The target is threonylcarbamoyl-AMP synthase from Thiotrichales, possibly a single domain of it, and the starting design is a 116-residue nanobody. Every structure here is a model, and every verdict on binding is a prediction from a computed interface score.

Target: MTRWRLACALKHLNSGGVIAYPTEAVYGLGCDPEDDEALERIYALKSRGSEQGVILIAATMRQLDPVLGSVSADTLAQIEATWPGPVTWIVPVAADVFPGAQALDQTLAVRASAHPVAAELCRRFGRPLVSTSANRRGRTPARTAREVSLMLGPSSVDYVLNAPTGGNAGPSEIRDARTGEVLRDVSGHPRGTPDDSTRGVL

Starting nanobody: QVQLQESGGGLVQAGGSLRLSCAASGNISSIYVTGWYRQAPGKEREFVAGIGSGTAVYADSVKGRFTISRDNAKNTVYLQMNSLKPEDTAVYYCAALDILWFDIYWGQGTQVTVSS

In silico complex, binder last:
């Protein structure tokens, strides 16, 4: 019945809805990245502050062409070598490229996901999806459709796409497209901090 | 969890300069991007400048007049504001984005008033 669940999720996305769907490690909240009202609903669901950064996920690098247009050939090769896969890239963009999803420094966090359900959603939707962890601020993100419903409430999102996550233990790696620097490794530690930051009782 | 404290605001004559500071404290190891927004009375908050991995971005209205910089040893971001105009009058807010949860943290703001 995954085909029917996908069709239902797509119906809601195409109507300006907010959905929950599985990704590599956790459930994400998603919407059309060009629908400002849907984005505001996601920010409200995660509450404490009206703004939170998001990731744009896609099925293919081609779906992210508007984001990648000014990236150097060397950087594109580095990006391509990591995708589809659990590596998110921070990419500088023009102000008019998905403006509702941009960070404070006019960048977008983007990933071509290898998760079969997330990728098929993006493929059938025809463009990238917003992705941010399915949790209220300060709470552990949901890893099952049941956990989404229990944590956020049964009417908080328009649809919960019930399928398994990818089983990854932690979040995606994050790299900066401008420098190649790893900003968050697969263990969830920021790069650029001392290797022994856990030694210091700071 | 992260606290941002702005300072350096005040009253200045048109053509003058001010330097704003944003000191970060708390669980700051994951802060990736820090920036400045401003809000004039009766207007929406607008982006001024941001700095991520050493690269600065500026709103068109302040390019060439304002410079954002970071002192990592002090966990402080600065906004040097030169050639100030009355239209720069606003409350200036520091904001920071963490890389772990993509949360945005805001300071309480500092008033800048530019008299003609």
């Amino acid at each position: 019945m995954t085909r029917w669940r996908l069709a239902c999720a797509l119906k809601h996305l195409n109507s300006g809805g907010v959905i929950a769907y599985p990704t590599e490690a956790v459930y994400g909240l998603g919407c059309d990245p060009e629908d400002d009202e849907a984005l505001e609903r996601i920010y409200a669901l995660k509450s404490r502050g009206s703004e939170q950064g998001v990731i744009l996920i896609a099925a293919t690098m081609r779906q992210l062409d508007p984001v990648l247009g000014s990236v150097s050939a060397d950087t594109l090769a580095q990006i391509e070598a990591t995708w589809p896969g659990p590596v998110t890239w921070i990419v500088p963009v023009a102000a008019d490229v998905f403006p509702g999803a941009q960070a404070l420094d006019q960048t977008l966090a983007v990933r071509a996901s290898a998760h079969p359900v997330a990728a098929e959603l993006c493929r059938r939707f025809g463009r990238p999806l917003v992705s941010t962890s399915a949790n209220r601020r300060g709470r552990t993100p949901a890893r099952t459709a049941r956990e989404v419903s229990l944590m956020l409430g049964p009417s908080s999102v328009d649809y919960v796409l019930n399928a398994p996550t990818g089983g990854n233990a932690g979040p995606s790696e994050i790299r900066d497209a401008r420098t190649g620097e790893v900003l968050r490794d697969v263990s969830g530690h920021p790069r650029g901090t001392p290797d022994d930051s856990t030694r210091g009782v700071l | 969890q992260v606290q941002l404290q702005e300072s350096g605001g005040g009253l200045v004559q048109a053509g003058g300069s001010l330097r704003l500071s944003c000191a970060a404290s708390g669980n700051i190891s994951s802060i990736y991007v820090t920036g400045w927004y401003r809000q004039a009375p009766g207007k929406e908050r607008e982006f001024v400048a941001g700095i991520g991995s050493g690269t600065a971005v500026y709103a068109d209205s302040v390019k060439g007049r304002f410079t954002i910089s970071r002192d990592n040893a002090k966990n402080t971001v600065y906004l040097q504001m030169n050639s100030l105009k009355p239209e720069d009058t606003a409350v200036y807010y520091c904001a920071a984005l963490d890389i772990l949860w993509f949360d945005i943290y805001w300071g309480q703001g500092t008033q800048v008033t530019v008299s003609s």

Residues are numbered sequentially along each chain, without an antibody numbering scheme. The nanobody's CDR3 makes much of the initial contact: Ile99 and Leu100 hydrogen-bond through their backbones to target Arg184, Phe102 lies against a nonpolar patch including target Ile55, Ala109 and Ile174, and Asp103 forms a salt bridge with target Arg137. In CDR1, Tyr32 rests on target Ile90 and Leu183, and Val33 on target Leu104 and Asp105. In CDR2, Ser53 hydrogen-bonds to target Asp176. Each step edits the running best and is compared with it.

Q: What does Y32W+T55I+F102L do to the starting design?

A: It is predicted to be very damaging, and the start remains the running best. The variant has no reliable pose, so its contacts cannot be read. The edits enlarge binder Tyr32, whose hydrogen bond went to target Arg178, make the marginal CDR2 residue Thr55 nonpolar, and remove the Phe102 ring from its patch. Any of them could be responsible.

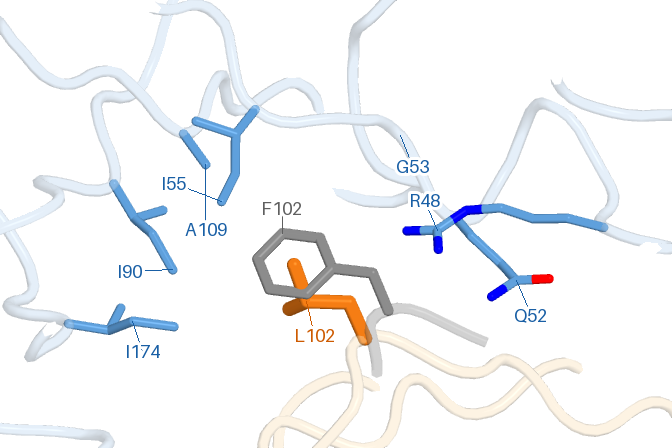
F102L near target Ile55, Ala109 and Ile174, with the old side chain gray, the new one orange and target residues blue. Only one of the repeated predictions is pictured each time, with dashes for its possible hydrogen bonds; the text counts only contacts that most of the models share.

Q: How does L100E+W101Q fare in CDR3?

A: It is inferior by the score and is dropped. Binder Glu100 keeps the backbone bond to target Arg184 and the contact with Pro190, but no longer packs on Arg184 or Gly188. Binder Trp101 had engaged target Gln52 and Pro141, whereas Gln101 only grazes Val201. Neighboring Ile99 and Phe102 each lose a backbone bond, suggesting a loosened loop despite some new contacts.

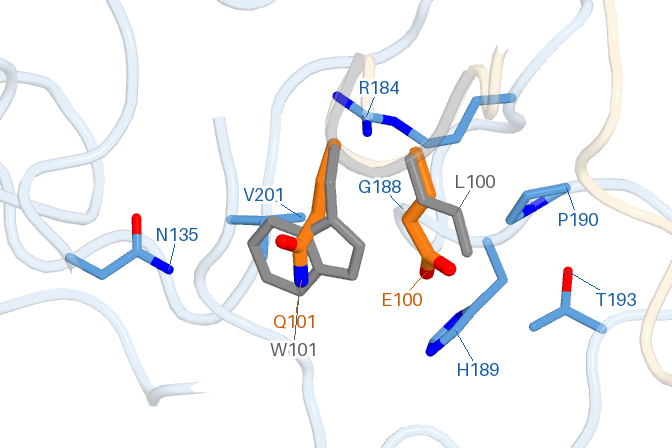
L100E+W101Q with target Arg184, Gly188, Pro190 and Val201.

Q: What follows from F102L+D103N?

A: The pair is predicted to destabilize the complex severely and is discarded. No dependable pose emerges. Leucine offers less flat surface than binder Phe102, and asparagine lacks the charge with which Asp103 paired with target Arg137, but the two effects cannot be separated.

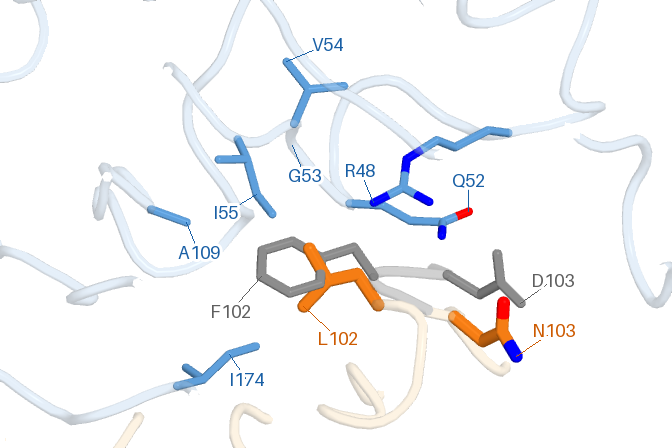
F102L+D103N with target Gln52, Ile55, Ala109 and Ile174.

Q: What about A96S, at the base of CDR3?

A: It is predicted to be tolerated, scoring about the same, and the start is kept. Either side chain only brushes target Leu104, so the added hydroxyl probably has little to do. The salt bridge from binder Asp103 to target Arg137 disappears without evident cost.

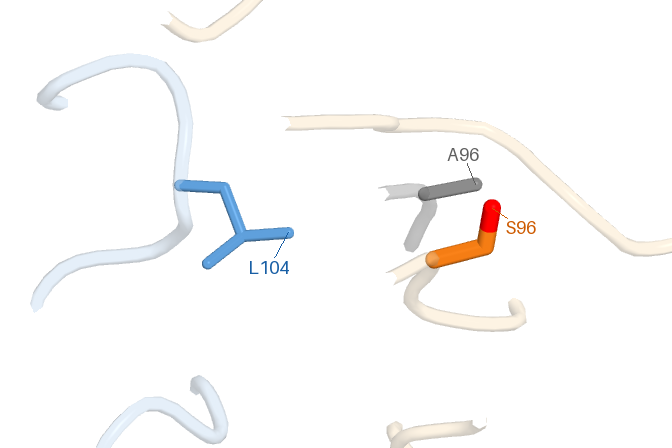
A96S beside target Leu104.

Q: What is the effect of S29L+S53L?

A: It is predicted to stabilize the complex and becomes the running best. Binder Leu53 trades the serine's hydrogen bond for packing on target Asp176 and Leu183, plus a backbone bond to Arg178. In CDR1, Ser29 hardly reached the target and Leu29 makes no lasting contact, so position 53 looks the likelier contributor. The pose also shifts, with binder Phe102 leaving target Gly53 and Val54.

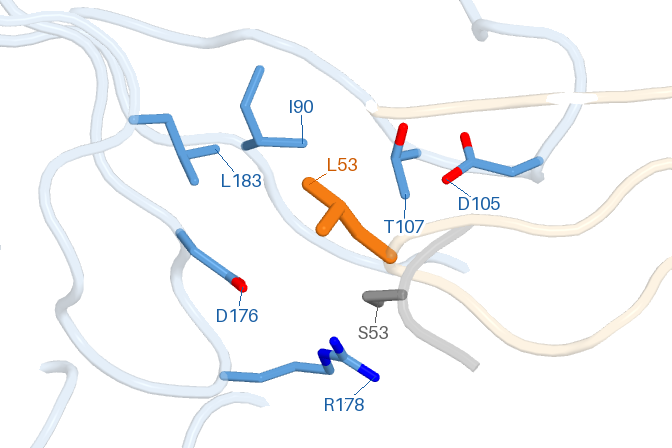
S53L with target Asp176, Arg178 and Leu183, the old binder overlaid on the new pose.

Q: How does the design respond to G54N+L97Y+F102L?

A: It is far inferior by the score, and the edits are abandoned. No trustworthy pose is found. Binder Gly54 had no stable contact, Leu97 lay against target Gln52, and Phe102 against target Ile174 and Leu202. Every variant so far with Leu102 has lacked a clear pose, which casts suspicion on that edit, though it never appears alone.

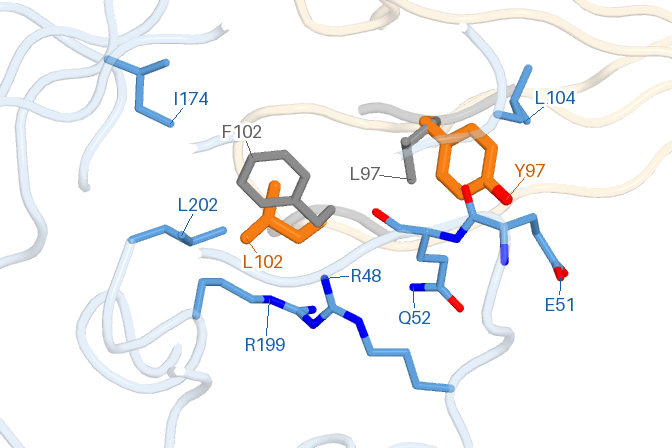
F102L and L97Y with target Gln52, Ile174 and Leu202, the variant overlaid on the earlier design's pose.

Q: What happens with V33A in CDR1?

A: A large stabilization is predicted, and this becomes the running best. Binder Ala33 touches target Leu104 and Asp105 just as valine did, while binder Phe102 gains contact with target Ile90. The smaller side chain may let the nanobody settle more comfortably, although the contacts alone hardly explain so large a gain.

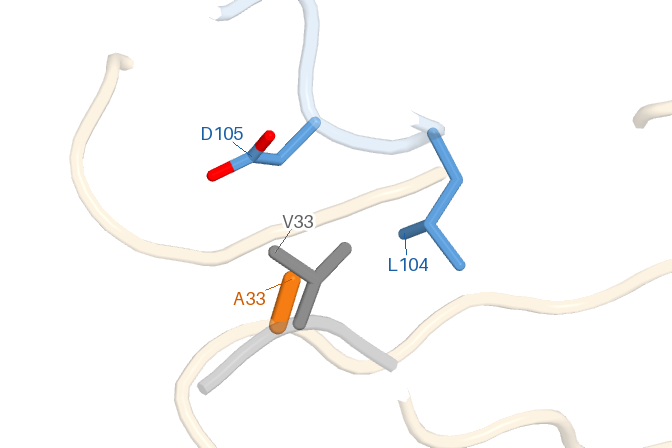
V33A against target Leu104 and Asp105.

Q: Where does Y32H+G35A+F102Y lead?

A: The set is predicted to be strongly damaging and is not kept. Binder His32 still rests on target Ile90, and Ala35 packs on target Leu104, which glycine only skimmed. Binder Tyr102, however, leaves target Ile90, Ile174 and Leu202 for Ala109 and a backbone bond to Arg48. Its hydroxyl may suit the nonpolar patch poorly, but the blame could be shared, and binder Leu53 also loses contacts.

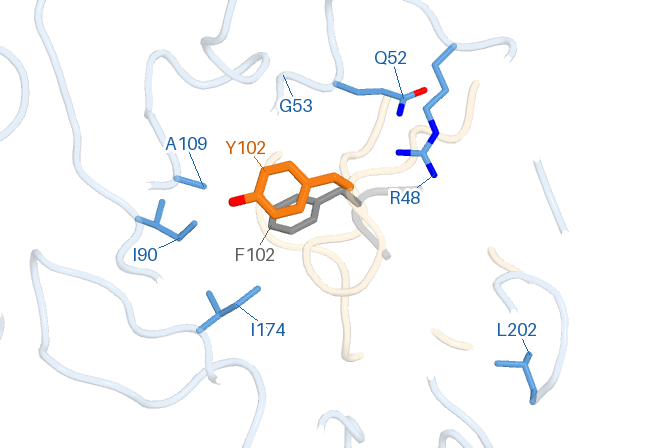
F102Y with target Arg48, Ile90, Ala109, Ile174 and Leu202.

Q: What does Y32F+G52S+I104V bring?

A: It is much inferior by the score, leaving the running best unchanged. Binder Phe32 adds packing on target Leu183, CDR2's Ser52 hydrogen-bonds to target Asp105 and Arg178, and Val104 keeps the isoleucine's contacts with target Glu51 and Gln52. Yet binder Leu53 loses target Ile90 and its own backbone bonds to Asp105 and Arg178. A side chain at 52 may displace its neighbor, so new hydrogen bonds need not mean a net gain.

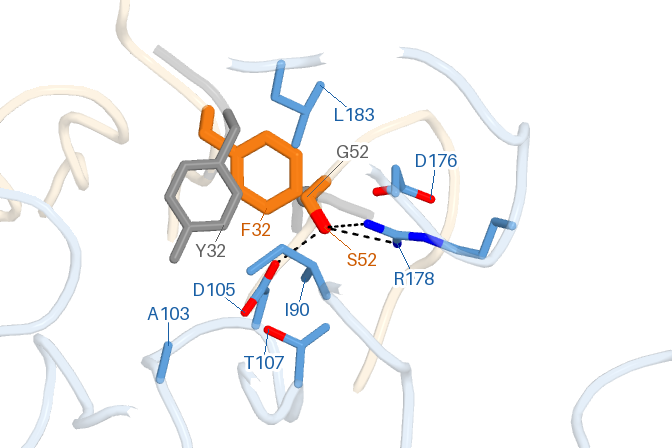
Y32F and G52S with target Ile90, Asp105, Arg178 and Leu183.

Q: How does W101T compare?

A: It is predicted to destabilize the complex and is set aside. Binder Trp101 now lies against target Ser197 and Arg199, while the short threonine finds no consistent partner, and binder Phe102 loses target Ile90. In this pose, the broad ring seems to supply useful packing.

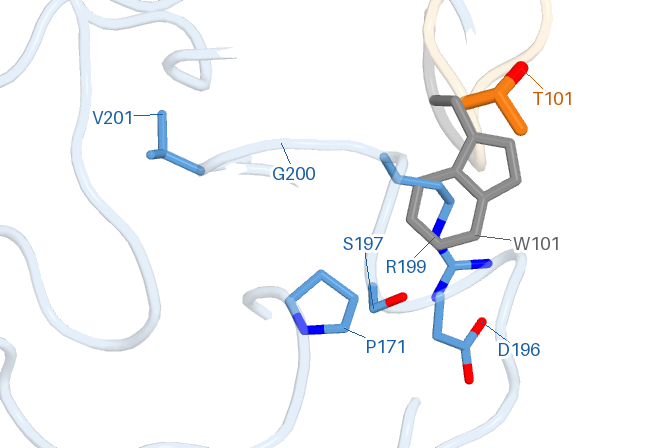
W101T near target Ser197 and Arg199.

Q: What comes of L53S+I104V?

A: The pair is inferior by the score and is not adopted. Binder Leu53 had packed on target Ile90, Asp176 and Leu183, with backbone bonds to Asp105 and Arg178. Serine offers only a hydrogen bond to Asp176, and the pose shifts. Binder Val104 preserves its contacts, which points to position 53 as the probable cause.

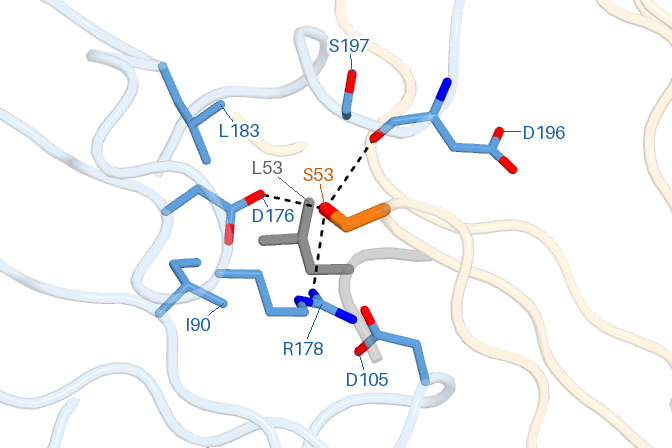
L53S with target Ile90, Asp176, Arg178 and Leu183.

Q: And L53S by itself?

A: It is predicted to be highly damaging, so leucine stays. Binder Ser53 retains only the backbone bond to target Asp105, and new contacts from binder Tyr32 to target Asp105 and Thr107 do not compensate. This isolates the value of Leu53, plausibly from covering target Ile90 and Leu183. The milder loss in the previous step hints that Val104 helps.

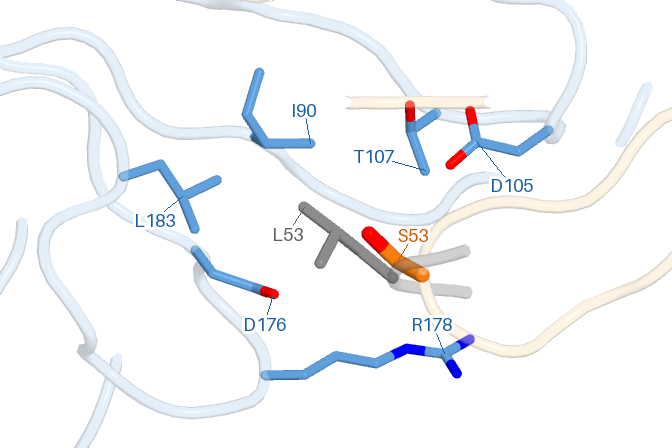
L53S with target Ile90, Asp105, Thr107 and Leu183.

Q: What is the result of L100E+W101Q+I104V?

A: It is predicted to be advantageous and becomes the running best. Binder Glu100 holds the backbone bond to target Arg184 and the packing on Pro190, while Gln101 gives up the tryptophan's contacts. Binder Val104 trades packing on target Glu51 and Gln52 for a backbone bond to Arg137. The pose shifts, bringing framework Tyr37 and Phe47 onto target Leu104. L100E+W101Q lost ground on the starting design, so its effect apparently depends on Val104, the edits kept since, or both.

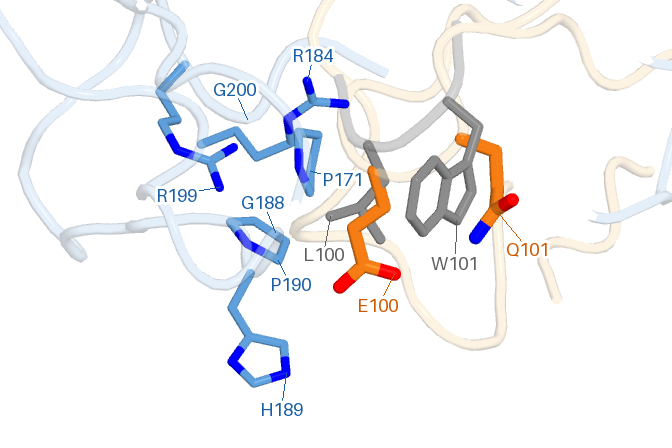
L100E+W101Q with target Arg184, His189, Pro190 and Arg199.

Q: How does L53V+V57A+D103N perform?

A: It is predicted to destabilize the complex and is passed over. Binder Val53 keeps target Ile90 and Asp176 and adds Thr107, but loses the backbone bond to Arg178. In CDR2, Ala57 still reaches target Gln106 but no longer Asp105, and binder Asn103 forfeits the salt bridge to target Arg137. Several small losses may add up.

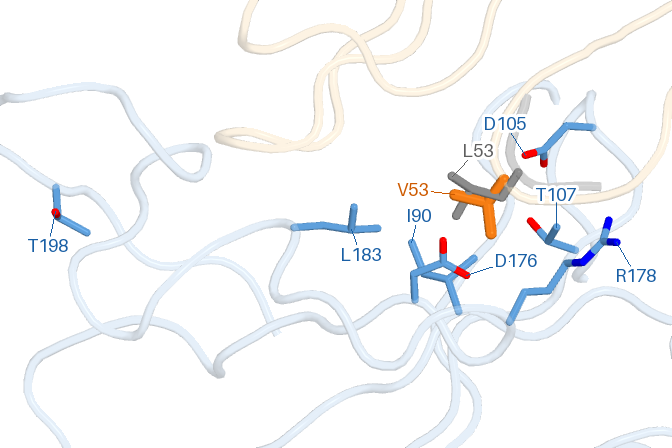
L53V with target Ile90, Thr107, Asp176 and Arg178.

Q: What does Y32S+L53I change?

A: The design is inferior by the score, and the running best stands. Binder Ile53 keeps the leucine's contacts and adds target Thr107. Binder Ser32, by contrast, loses the tyrosine's packing on target Ile90 and hydrogen bond to Gln52, and only grazes Asp105. The missing ring is the likelier cause, though neither edit is isolated.

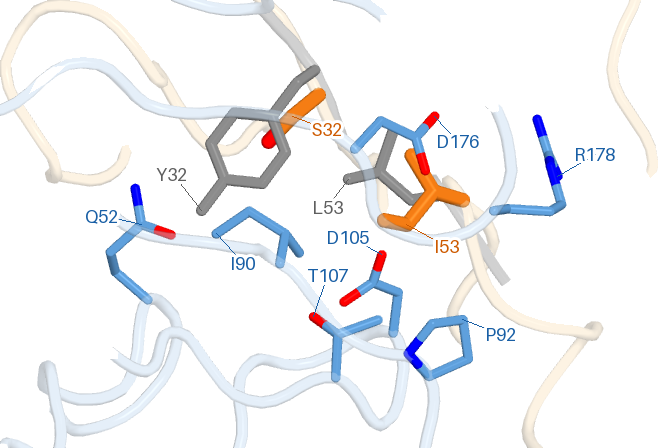
L53I and Y32S with target Gln52, Ile90, Asp105 and Thr107.

Q: How does S30N+G50L+L97Q turn out?

A: It is predicted to destabilize the complex greatly and is rejected. No credible pose results. Binder Ser30 only skirted target Pro190, but Gly50 sat near target Leu104, where a leucine may not fit. Glutamine also puts a polar group where binder Leu97 packed on target Glu51, Gln52 and Leu104. These explanations remain guesses.

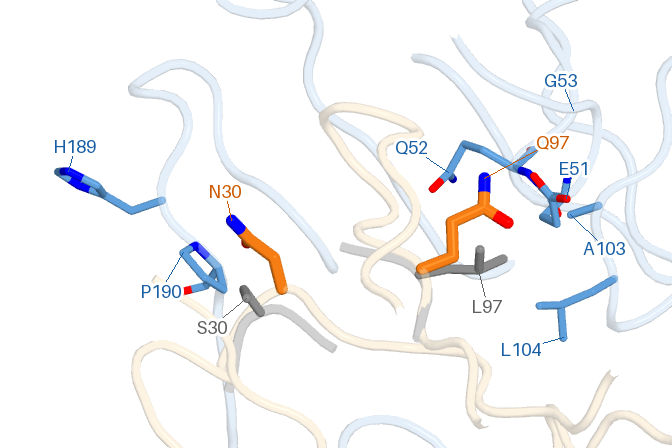
L97Q and S30N with target Glu51, Gln52, Leu104 and Pro190, the variant overlaid on the earlier design's pose.

The overall best design carries S29L+V33A+S53L+L100E+W101Q+I104V. It is far superior to the start by the score, and its interface is modelled with confidence.

Final nanobody: QVQLQESGGGLVQAGGSLRLSCAASGNILSIYATGWYRQAPGKEREFVAGIGLGTAVYADSVKGRFTISRDNAKNTVYLQMNSLKPEDTAVYYCAALDIEQFDVYWGQGTQVTVSS

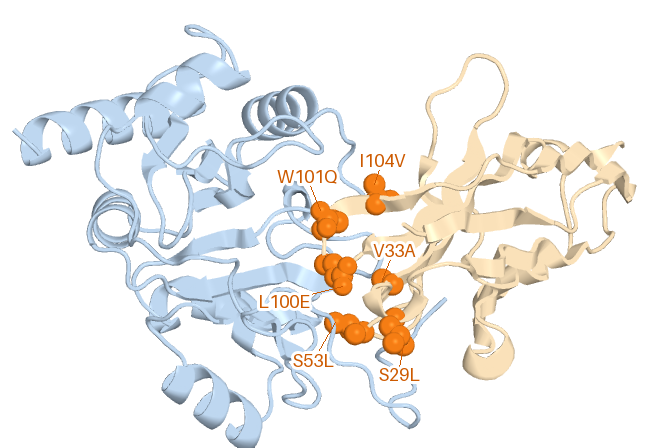
The whole final complex, with the target pale blue, the binder pale orange and side chains that differ from the start as orange spheres.

For this target, the predictions most clearly favor a small alanine at binder position 33, beside target Asp105, and a leucine at 53, against target Ile90 and Asp176. Both are supported by single edits. Combined edits suggest keeping Phe102 on target Ile55, Ala109 and Ile174, Tyr32 on target Ile90, and Leu97 near target Leu104, which framework Tyr37 and Phe47 also cover. Around this packing, the final model relies on backbone bonds from binder positions 99 and 100 to target Arg184 and from 104 to Arg137, which also pairs with binder Asp103.

The predictions disfavor serine at binder position 53 and, less certainly, leucine or tyrosine at 102 and side chains in place of Gly50 or Gly52. Positions 100, 101 and 104 depend on context: shrinking Trp101 alone is predicted to be damaging, yet Glu100, Gln101 and Val104 are favored together in a design that already has Leu29, Ala33 and Leu53.